# Nanobody design against a DUF3850 domain-containing protein from Syntrophaceae

Target sequence: MRHELKTDGDVFQAVLDGRKTYELRFDDRDYKIDDELLLREVKYTGEEMRNGKPLVYTGSAILVRVTHILRGPAYGLMEGWVIMSIIRAVKDSQE

Starting nanobody, numbered sequentially like the target: QVQLVESGGGLVQAGGSLRLSCAASGSISDISMMGWYRQAPGKERELVAAISSRRGKPYYADSVKGRFTISRDNAKNTVYLQMNSLKPEDTAVYYCAALSNDLGGYYWGQGTQVTVSS

A model of the two together, with the target as the first chain:
């Protein structure tokens, strides 16, 4: 399954740089190990968009794959919430 | 932008029932969860009940399990909290909440007072 997620520029750069290797979400989508997340960069933060800024996609995206899921409740993570380990999805273009 | 309009609060005797409603409008396609939080004076806001928008799965605080039921009418974009067997300890301001995972935050209603007298 592939899920599309909005990602603001600072967070997007952190994933691109390999500094952010997780996603923390309420599991409304029934995430599974080996699911793909298409992280699409947006111009404005979620708070800015909630306060009226428009949704503007920059055109950049990162594809990641879910390799592990920690499901709440655990250590303050509430029931219904998950932390997903992610890695950049790599297609083997070699033959 | 999401707007939340709550109704159904009031004063009730212990053992009684109330039904809260919260209607959502605006850009609701990104809402992952809707539910109810409550805050008593001098205490932190706490989750009471929530329902997943896509999965329809309910979640309850331990203190309300078996007494409260959350439900959703998808056609009306409205969630309901049926509160039975009310106790004085349930007295609080009850806030409707809607979570946007993609926008990284909550929208909040204005709150409705629920008062349970002995």
């Amino acid at each position: 399954m592939r899920h599309e997620l909005k990602t603001d520029g600072d967070v997007f750069q952190a994933v691109l740089d390999g500094r952010k290797t997780y996603e923390l979400r309420f599991d409304d989508r029934d995430y599974k190990i080996d699911d793909e997340l298409l992280l699409r960069e947006v111009k404005y933060t979620g708070e800015e968009m909630r306060n009226g800024k428009p949704l503007v996609y920059t055109g950049s995206a990162i594809l990641v794959r879910v390799t592990h899921i920690l499901r709440g409740p655990a250590y303050g993570l509430m029931e219904g919430w998950v932390i997903m380990s992610i890695i950049r999805a790599v297609k083997d273009s070699q033959e | 932008q999401v707007q939340l309009v709550e109704s159904g609060g009031g004063l009730v005797q212990a053992g009684g029932s109330l039904r809260l409603s919260c209607a959502a409008s605006g850009s609701i396609s990104d809402i992952s969860m809707m539910g109810w939080y409550r805050q008593a004076p001098g205490k932190e806001r706490e989750l009471v009940a929530a329902i997943s928008s896509r999965r329809g799965k309910p979640y309850y605080a331990d203190s309300v399990k078996g007494r409260f039921t959350i439900s959703r009418d998808n056609a009306k974009n409205t969630v309901y909290l049926q509160m039975n067997s009310l106790k004085p300890e349930d007295t609080a301001v009850y806030y409707c909440a809607a979570l946007s995972n993609d926008l990284g935050g909550y929208y909040w209603g204005q709150g409705t007072q629920v008062t349970v007298s002995s």

All structures and binding outcomes here are predictions drawn from modelled interfaces, not measurements.

## The CDR2 and CDR3 loops

Is binding preserved with S53T and R54N? In the binder's CDR2, S53 has no steady contact, while R54 packs on target D28, near the like charge of target R29. Yes, predicted binding is essentially preserved, and the starting design remains the incumbent, or best so far. N54 only grazes D28, and binder R55 loses its salt bridge to target D27. Relieved repulsion and a new backbone hydrogen bond from binder Y106 to target R50 may offset these losses.

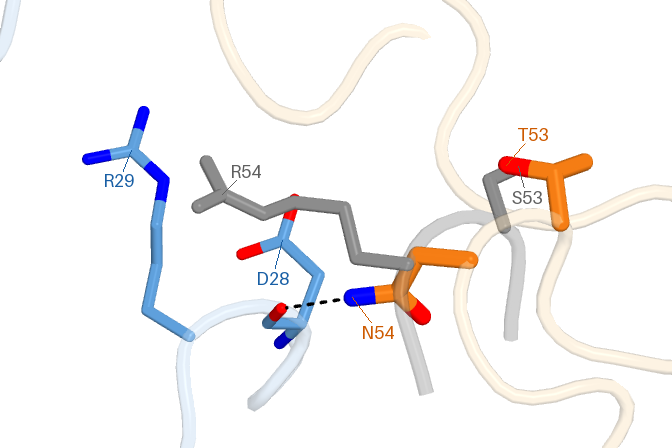
S53T and R54N near target D28 and R29, with old side chains gray, new ones orange and target residues blue. Each close-up shows one of several predicted models, with close polar atoms joined by dashes; a bond that most other predictions lack is treated as absent in the text.

Is complex formation favoured by D102E and Y107R? In CDR3, D102 forms salt bridges with target K6, R25 and R29, and Y107 packs on target R50. It is predicted to be disfavoured, and the mutant has no reliable pose. Glutamate may be too long for this basic site, or arginine may repel R50.

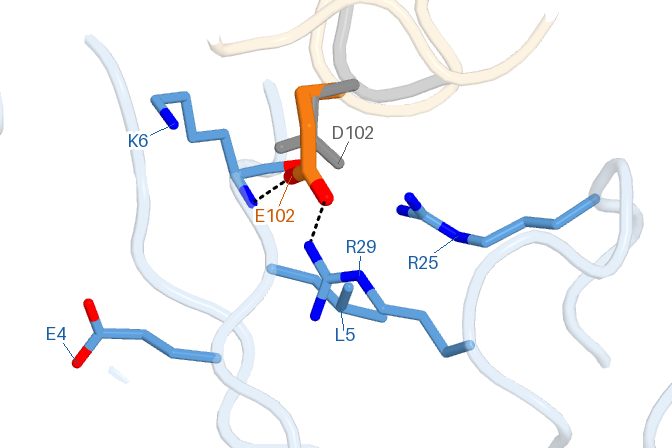
D102E with target K6, R25 and R29.

Does a mutant with L103Y and Y106R bind better than the incumbent? Binder L103 packs on the target helix at G46, M49 and R50, while Y106 brushes target R50 and W81. No, it is predicted to be a far poorer binder. The model cannot place it confidently, so crowding by tyrosine and repulsion between arginines are only possible explanations.

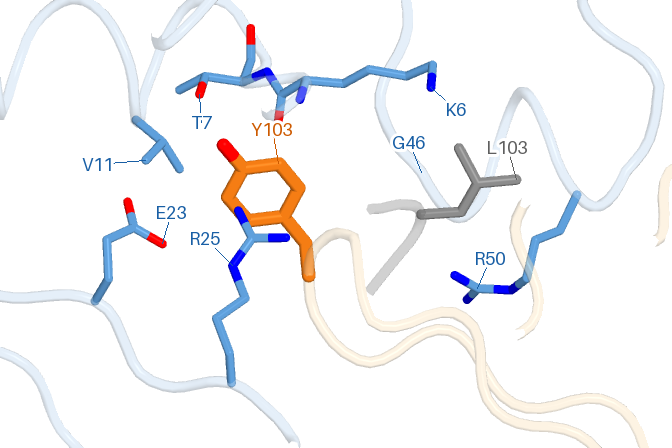
L103Y laid onto the earlier pose, with target K6, G46 and R50.

If the incumbent acquires S53R and K57I, at CDR2 positions with no steady target contact, which way does binding move? Upward, the model predicts, and both substitutions are carried forward. Neither new residue makes a steady contact, so the contacts leave the gain unexplained.

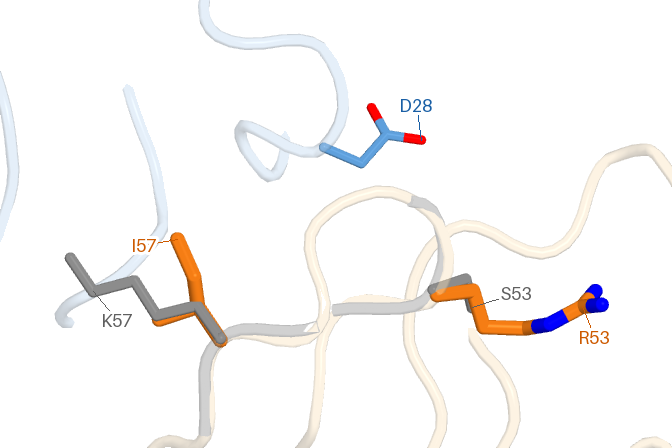
S53R and K57I with target D28.

## The middle of CDR3

Is binding preserved with N101H, where the binder's asparagine packs on target R25 and F26 and hydrogen-bonds to the F26 backbone? It is predicted to be preserved and improved, and this mutant becomes the incumbent. H101 keeps that bond, bonds to R25 through its own backbone, packs on target R25, R29 and Y31, and hydrogen-bonds to Y31. The ring probably fills this polar site better than an amide does. Its neighbours shift too: binder D102 trades its R25 salt bridge for hydrogen bonds involving the backbone, L103 moves onto target K6, and binder D30 loses its salt bridge to K6.

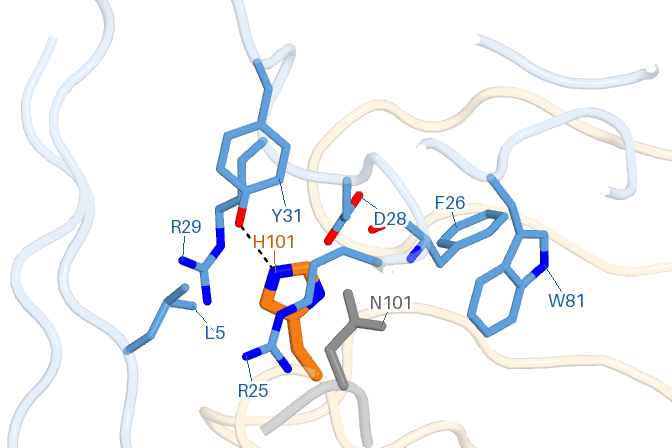
N101H among target R25, F26, R29 and Y31.

Does L103N favour the complex, given that the binder's leucine now packs on target K6, T7, V42 and G46? It strongly disfavours it in the prediction. N103 retains only G46, and binder H101 stops packing on target R25, though it gains a hydrogen bond to R29. A polar amide is probably a poor replacement for leucine's nonpolar packing.

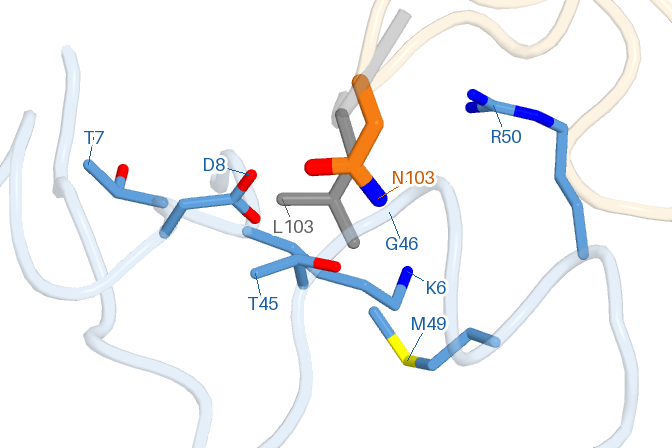
L103N with target K6, T7 and G46.

## CDR2 and the neighbouring loops

Is the Y59P mutant, which replaces a CDR2 ring lying on target F26, E79 and G80, a better binder? No, it is predicted to be far poorer, with no trustworthy pose. Proline cannot cover the same surface and may also distort the binder's backbone.

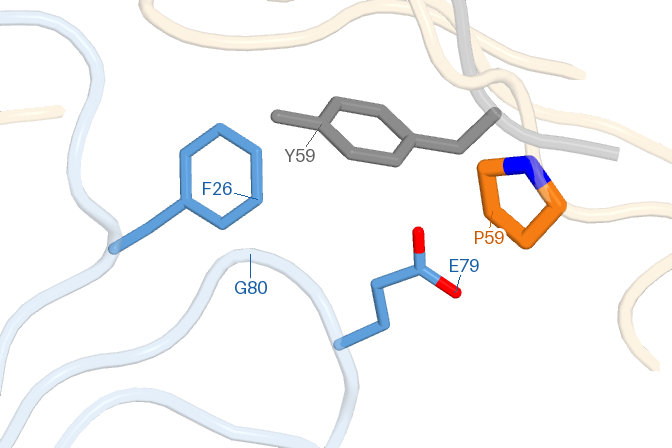
Y59P with target F26, E79 and G80.

Where would R53G and H101N take binding? In the incumbent, the R53 backbone now hydrogen-bonds to target D28, and H101 sits among target R25, R29 and Y31. Sharply downward, by prediction. G53 makes no steady contact, N101 misses R29 and Y31, and binder R54 and R55 lose their backbone bonds to D28. Glycine may loosen CDR2, while asparagine gives up the earlier gain from histidine.

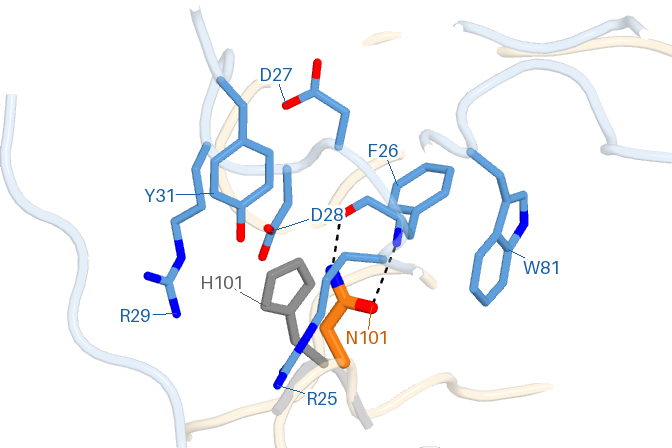
H101N with target R25, R29 and Y31.

Does binding survive I31L and R55P? Binder I31 skims target D28, whereas R55 forms salt bridges with target D27 and D30 and hydrogen-bonds to D28 through its backbone. No, predicted binding is greatly reduced, and no dependable pose emerges. Proline, lacking both the charge and a backbone NH, is the likelier cause, though it is not tested alone.

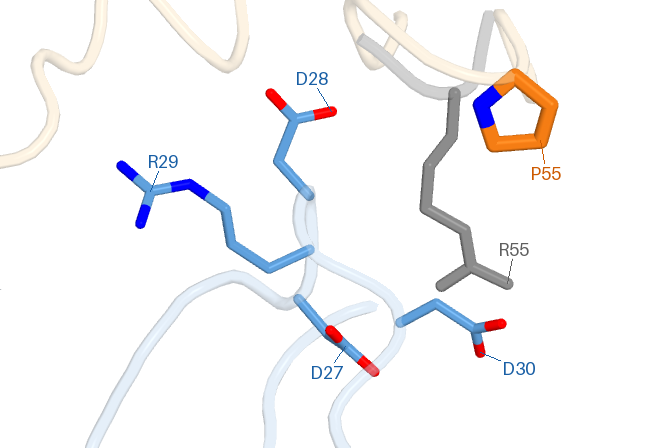
R55P laid onto the earlier pose, with target D27, D28 and D30.

## The flank of CDR3 and the target's acidic loop

Is complex formation favoured by Y106G, which removes a binder ring only lightly touching target R50 and W81? It is predicted to be heavily disfavoured, and the pose becomes uncertain. Such faint contacts do not explain the loss. The tyrosine may support the shape of CDR3, which glycine would leave more flexible.

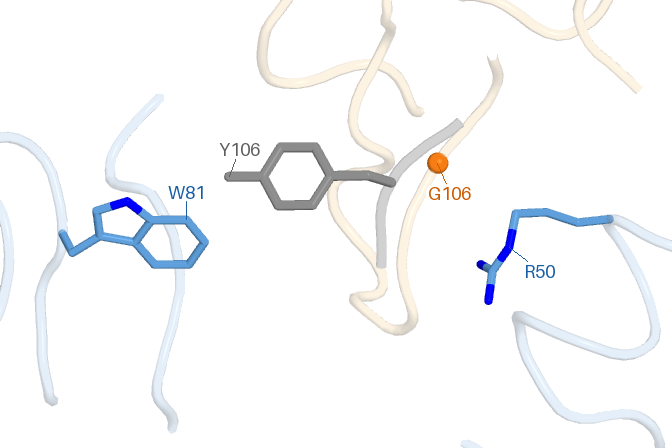
Y106G with target R50 and W81.

Do S32T and L103F make a better binder? S32 in CDR1 packs on target D28, and L103 lies between target K6, T7, V42 and G46. No, the mutant is predicted to be much poorer. T32 still meets D28, but F103 rests on target M49 and R50 instead, and binder H101 loses its backbone bond to target R25. The ring may be too bulky for leucine's niche, although S32T could contribute.

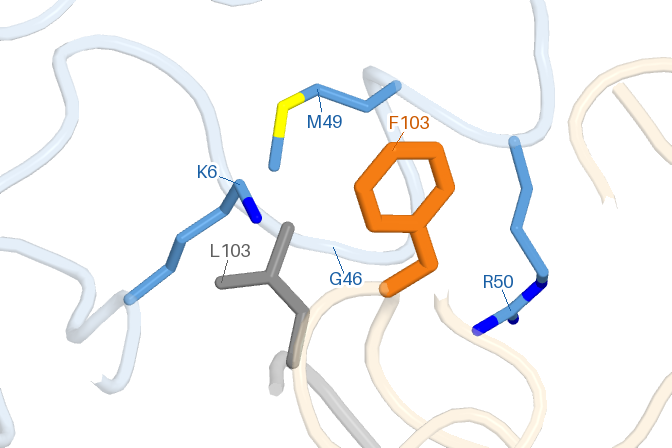
L103F with target K6, G46, M49 and R50, the old binder laid onto the new pose.

Which way would binding move with R53M and R55K? Both binder arginines bond to target D28 through their backbones, and R55 also packs on D28 and pairs with target D27 and D30. Downward, most likely, according to the model. M53 keeps its bond and K55 keeps the salt bridges, but K55 loses hold of D28, and binder H101 packs less extensively. Charge alone may be insufficient at 55, though the lost charge at 53 could also matter.

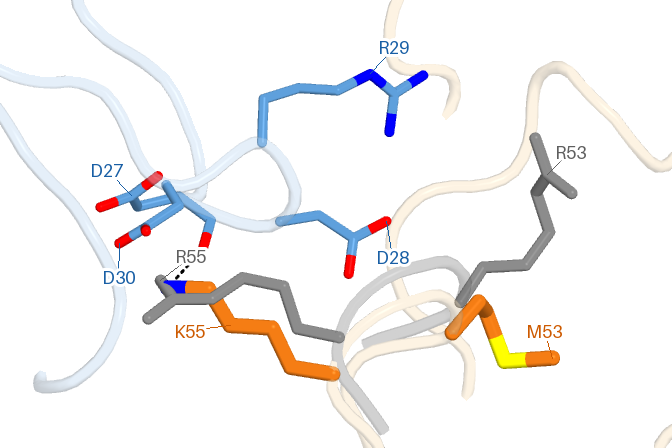
R53M and R55K with target D27, D28 and D30.

Is binding preserved with S32T and R53Q, at two binder positions that touch target D28? No, it is predicted to fall steeply. Both new residues keep those contacts, yet binder H101 loses its hydrogen bonds to target R25 and Y31, even as D102 regains a salt bridge to R25. Small changes here may shift how CDR3 sits, but neither substitution can be singled out.

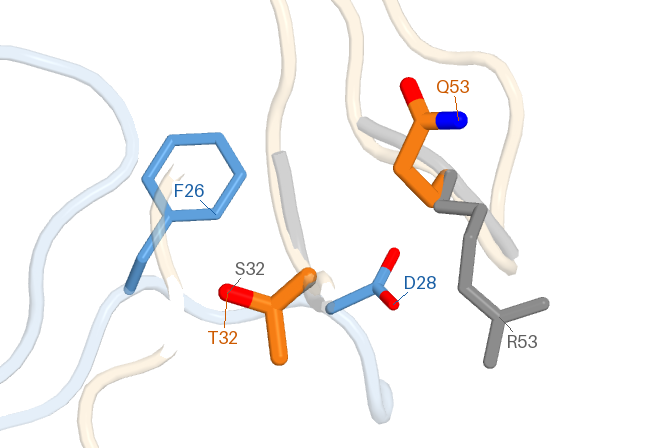
S32T and R53Q with target F26 and D28.

Do D30G and R55Y favour the complex? Binder D30 hardly reaches target K6, while R55 grips the target's acidic D27, D28 and D30. They are predicted to disfavour it strongly, leaving no credible pose. Tyrosine cannot replace the salt bridges, and glycine may additionally relax CDR1.

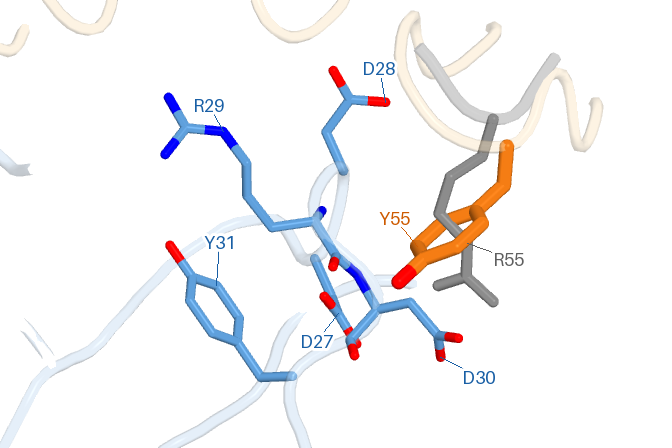
R55Y laid onto the earlier pose, with target D27, D28 and D30.

## CDR3 and its surroundings

Is the mutant with G105M and Y107F a better binder? In CDR3, G105 grazes target R50 and Y107 packs against it. No, it is predicted to be far poorer. F107 keeps its contact and M105 reaches target G46 and E47, but binder H101 loses packing on target R25, and L103 on target V42. The added bulk may displace the loop, though the missing hydroxyl could also count.

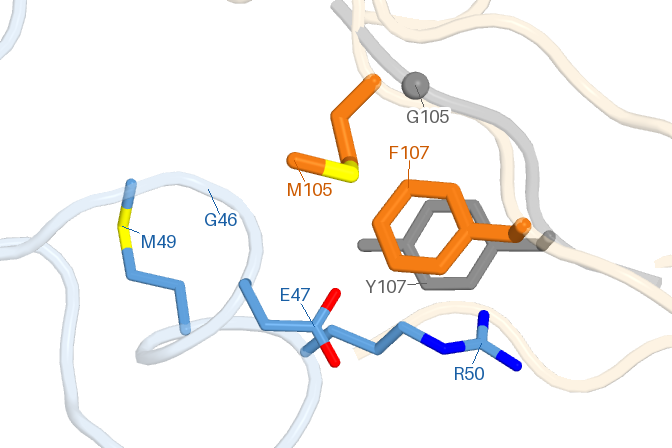
G105M and Y107F with target G46, E47 and R50.

Where would S52L and D102Y send binding? Binder S52 packs on target F26, while D102 packs on target L5 and K6, forms a salt bridge with K6 and bonds to R25 through its backbone. Far downward, the prediction says, with no reliable placement. Both substitutions add bulk at close contacts, and tyrosine also removes a probably important charge.

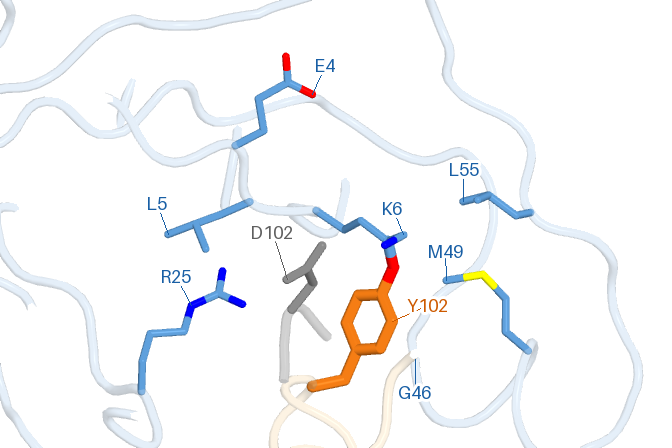
D102Y with target L5, K6 and R25.

Is binding preserved with D102N alone, which keeps the size of the binder residue paired with target K6? No, predicted binding is greatly reduced, and the model settles on no pose. Because the shape changes so little, this points to a need for the negative charge. The earlier mutant containing glutamate hints that length matters too.

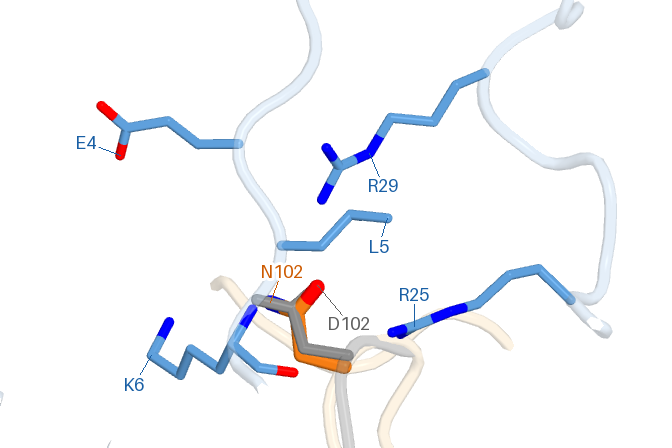
D102N with target K6, R25 and R29.

Is complex formation favoured by L99A and G104S? Binder L99 packs on target F26 and W81, and the G104 backbone hydrogen-bonds to target R50. It is strongly disfavoured in the model, which finds no convincing pose. Alanine probably leaves the aromatic patch poorly covered, and serine may hinder a turn that suits glycine.

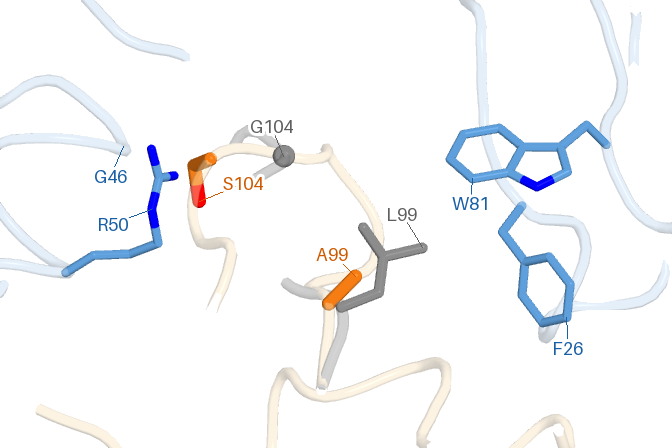
L99A and G104S laid onto the earlier pose, with target F26, R50 and W81.

Do S29D in CDR1 and S100D in CDR3, replacing serines with no steady target contact, give a better binder? Yes, the mutant is predicted to bind better, and it becomes the incumbent. Neither aspartate makes a steady contact, but binder D30 recovers its salt bridge with target K6, while L103 leaves target V42. Extra negative charge may complement the target's basic residues at a distance, though the contacts do not establish this.

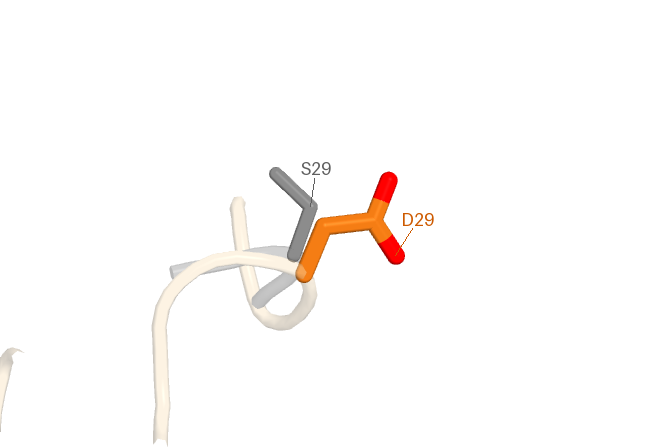
S29D, with no target residue close enough to be drawn.

## What the predictions favour

The best design carries S29D, S53R, K57I, S100D and N101H. It is predicted to bind far better than the start, with moderate confidence in its interface.

Final sequence: QVQLVESGGGLVQAGGSLRLSCAASGSIDDISMMGWYRQAPGKERELVAAISRRRGIPYYADSVKGRFTISRDNAKNTVYLQMNSLKPEDTAVYYCAALDHDLGGYYWGQGTQVTVSS

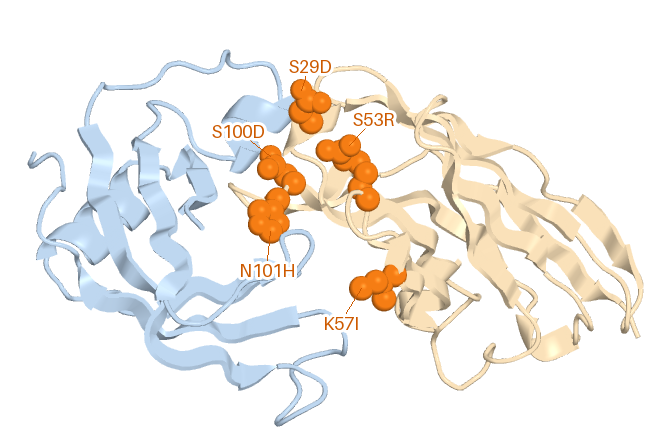
The whole final complex, with the target pale blue, the binder pale orange and the changed side chains as orange spheres.

The predictions favour a CDR3 with histidine at 101 against target R25, R29 and Y31, aspartate at 102 against target K6, and leucine at 103 between K6, T7 and the helix. They favour covering target F26 with binder Y59 and L99, and meeting the target's acidic D27, D28 and D30 with binder R55. Support is most direct for positions 59, 101, 102, 103 and 106, each changed alone.

The pairs R53 with I57 and D29 with D100 improve predicted binding without a clear explanation in their own contacts. The predictions argue against neutralising D102, putting polar or aromatic residues at 103, introducing proline at 55 or 59, and stripping the ring from Y106. With less certainty, they also favour keeping the glycines at 104 and 105.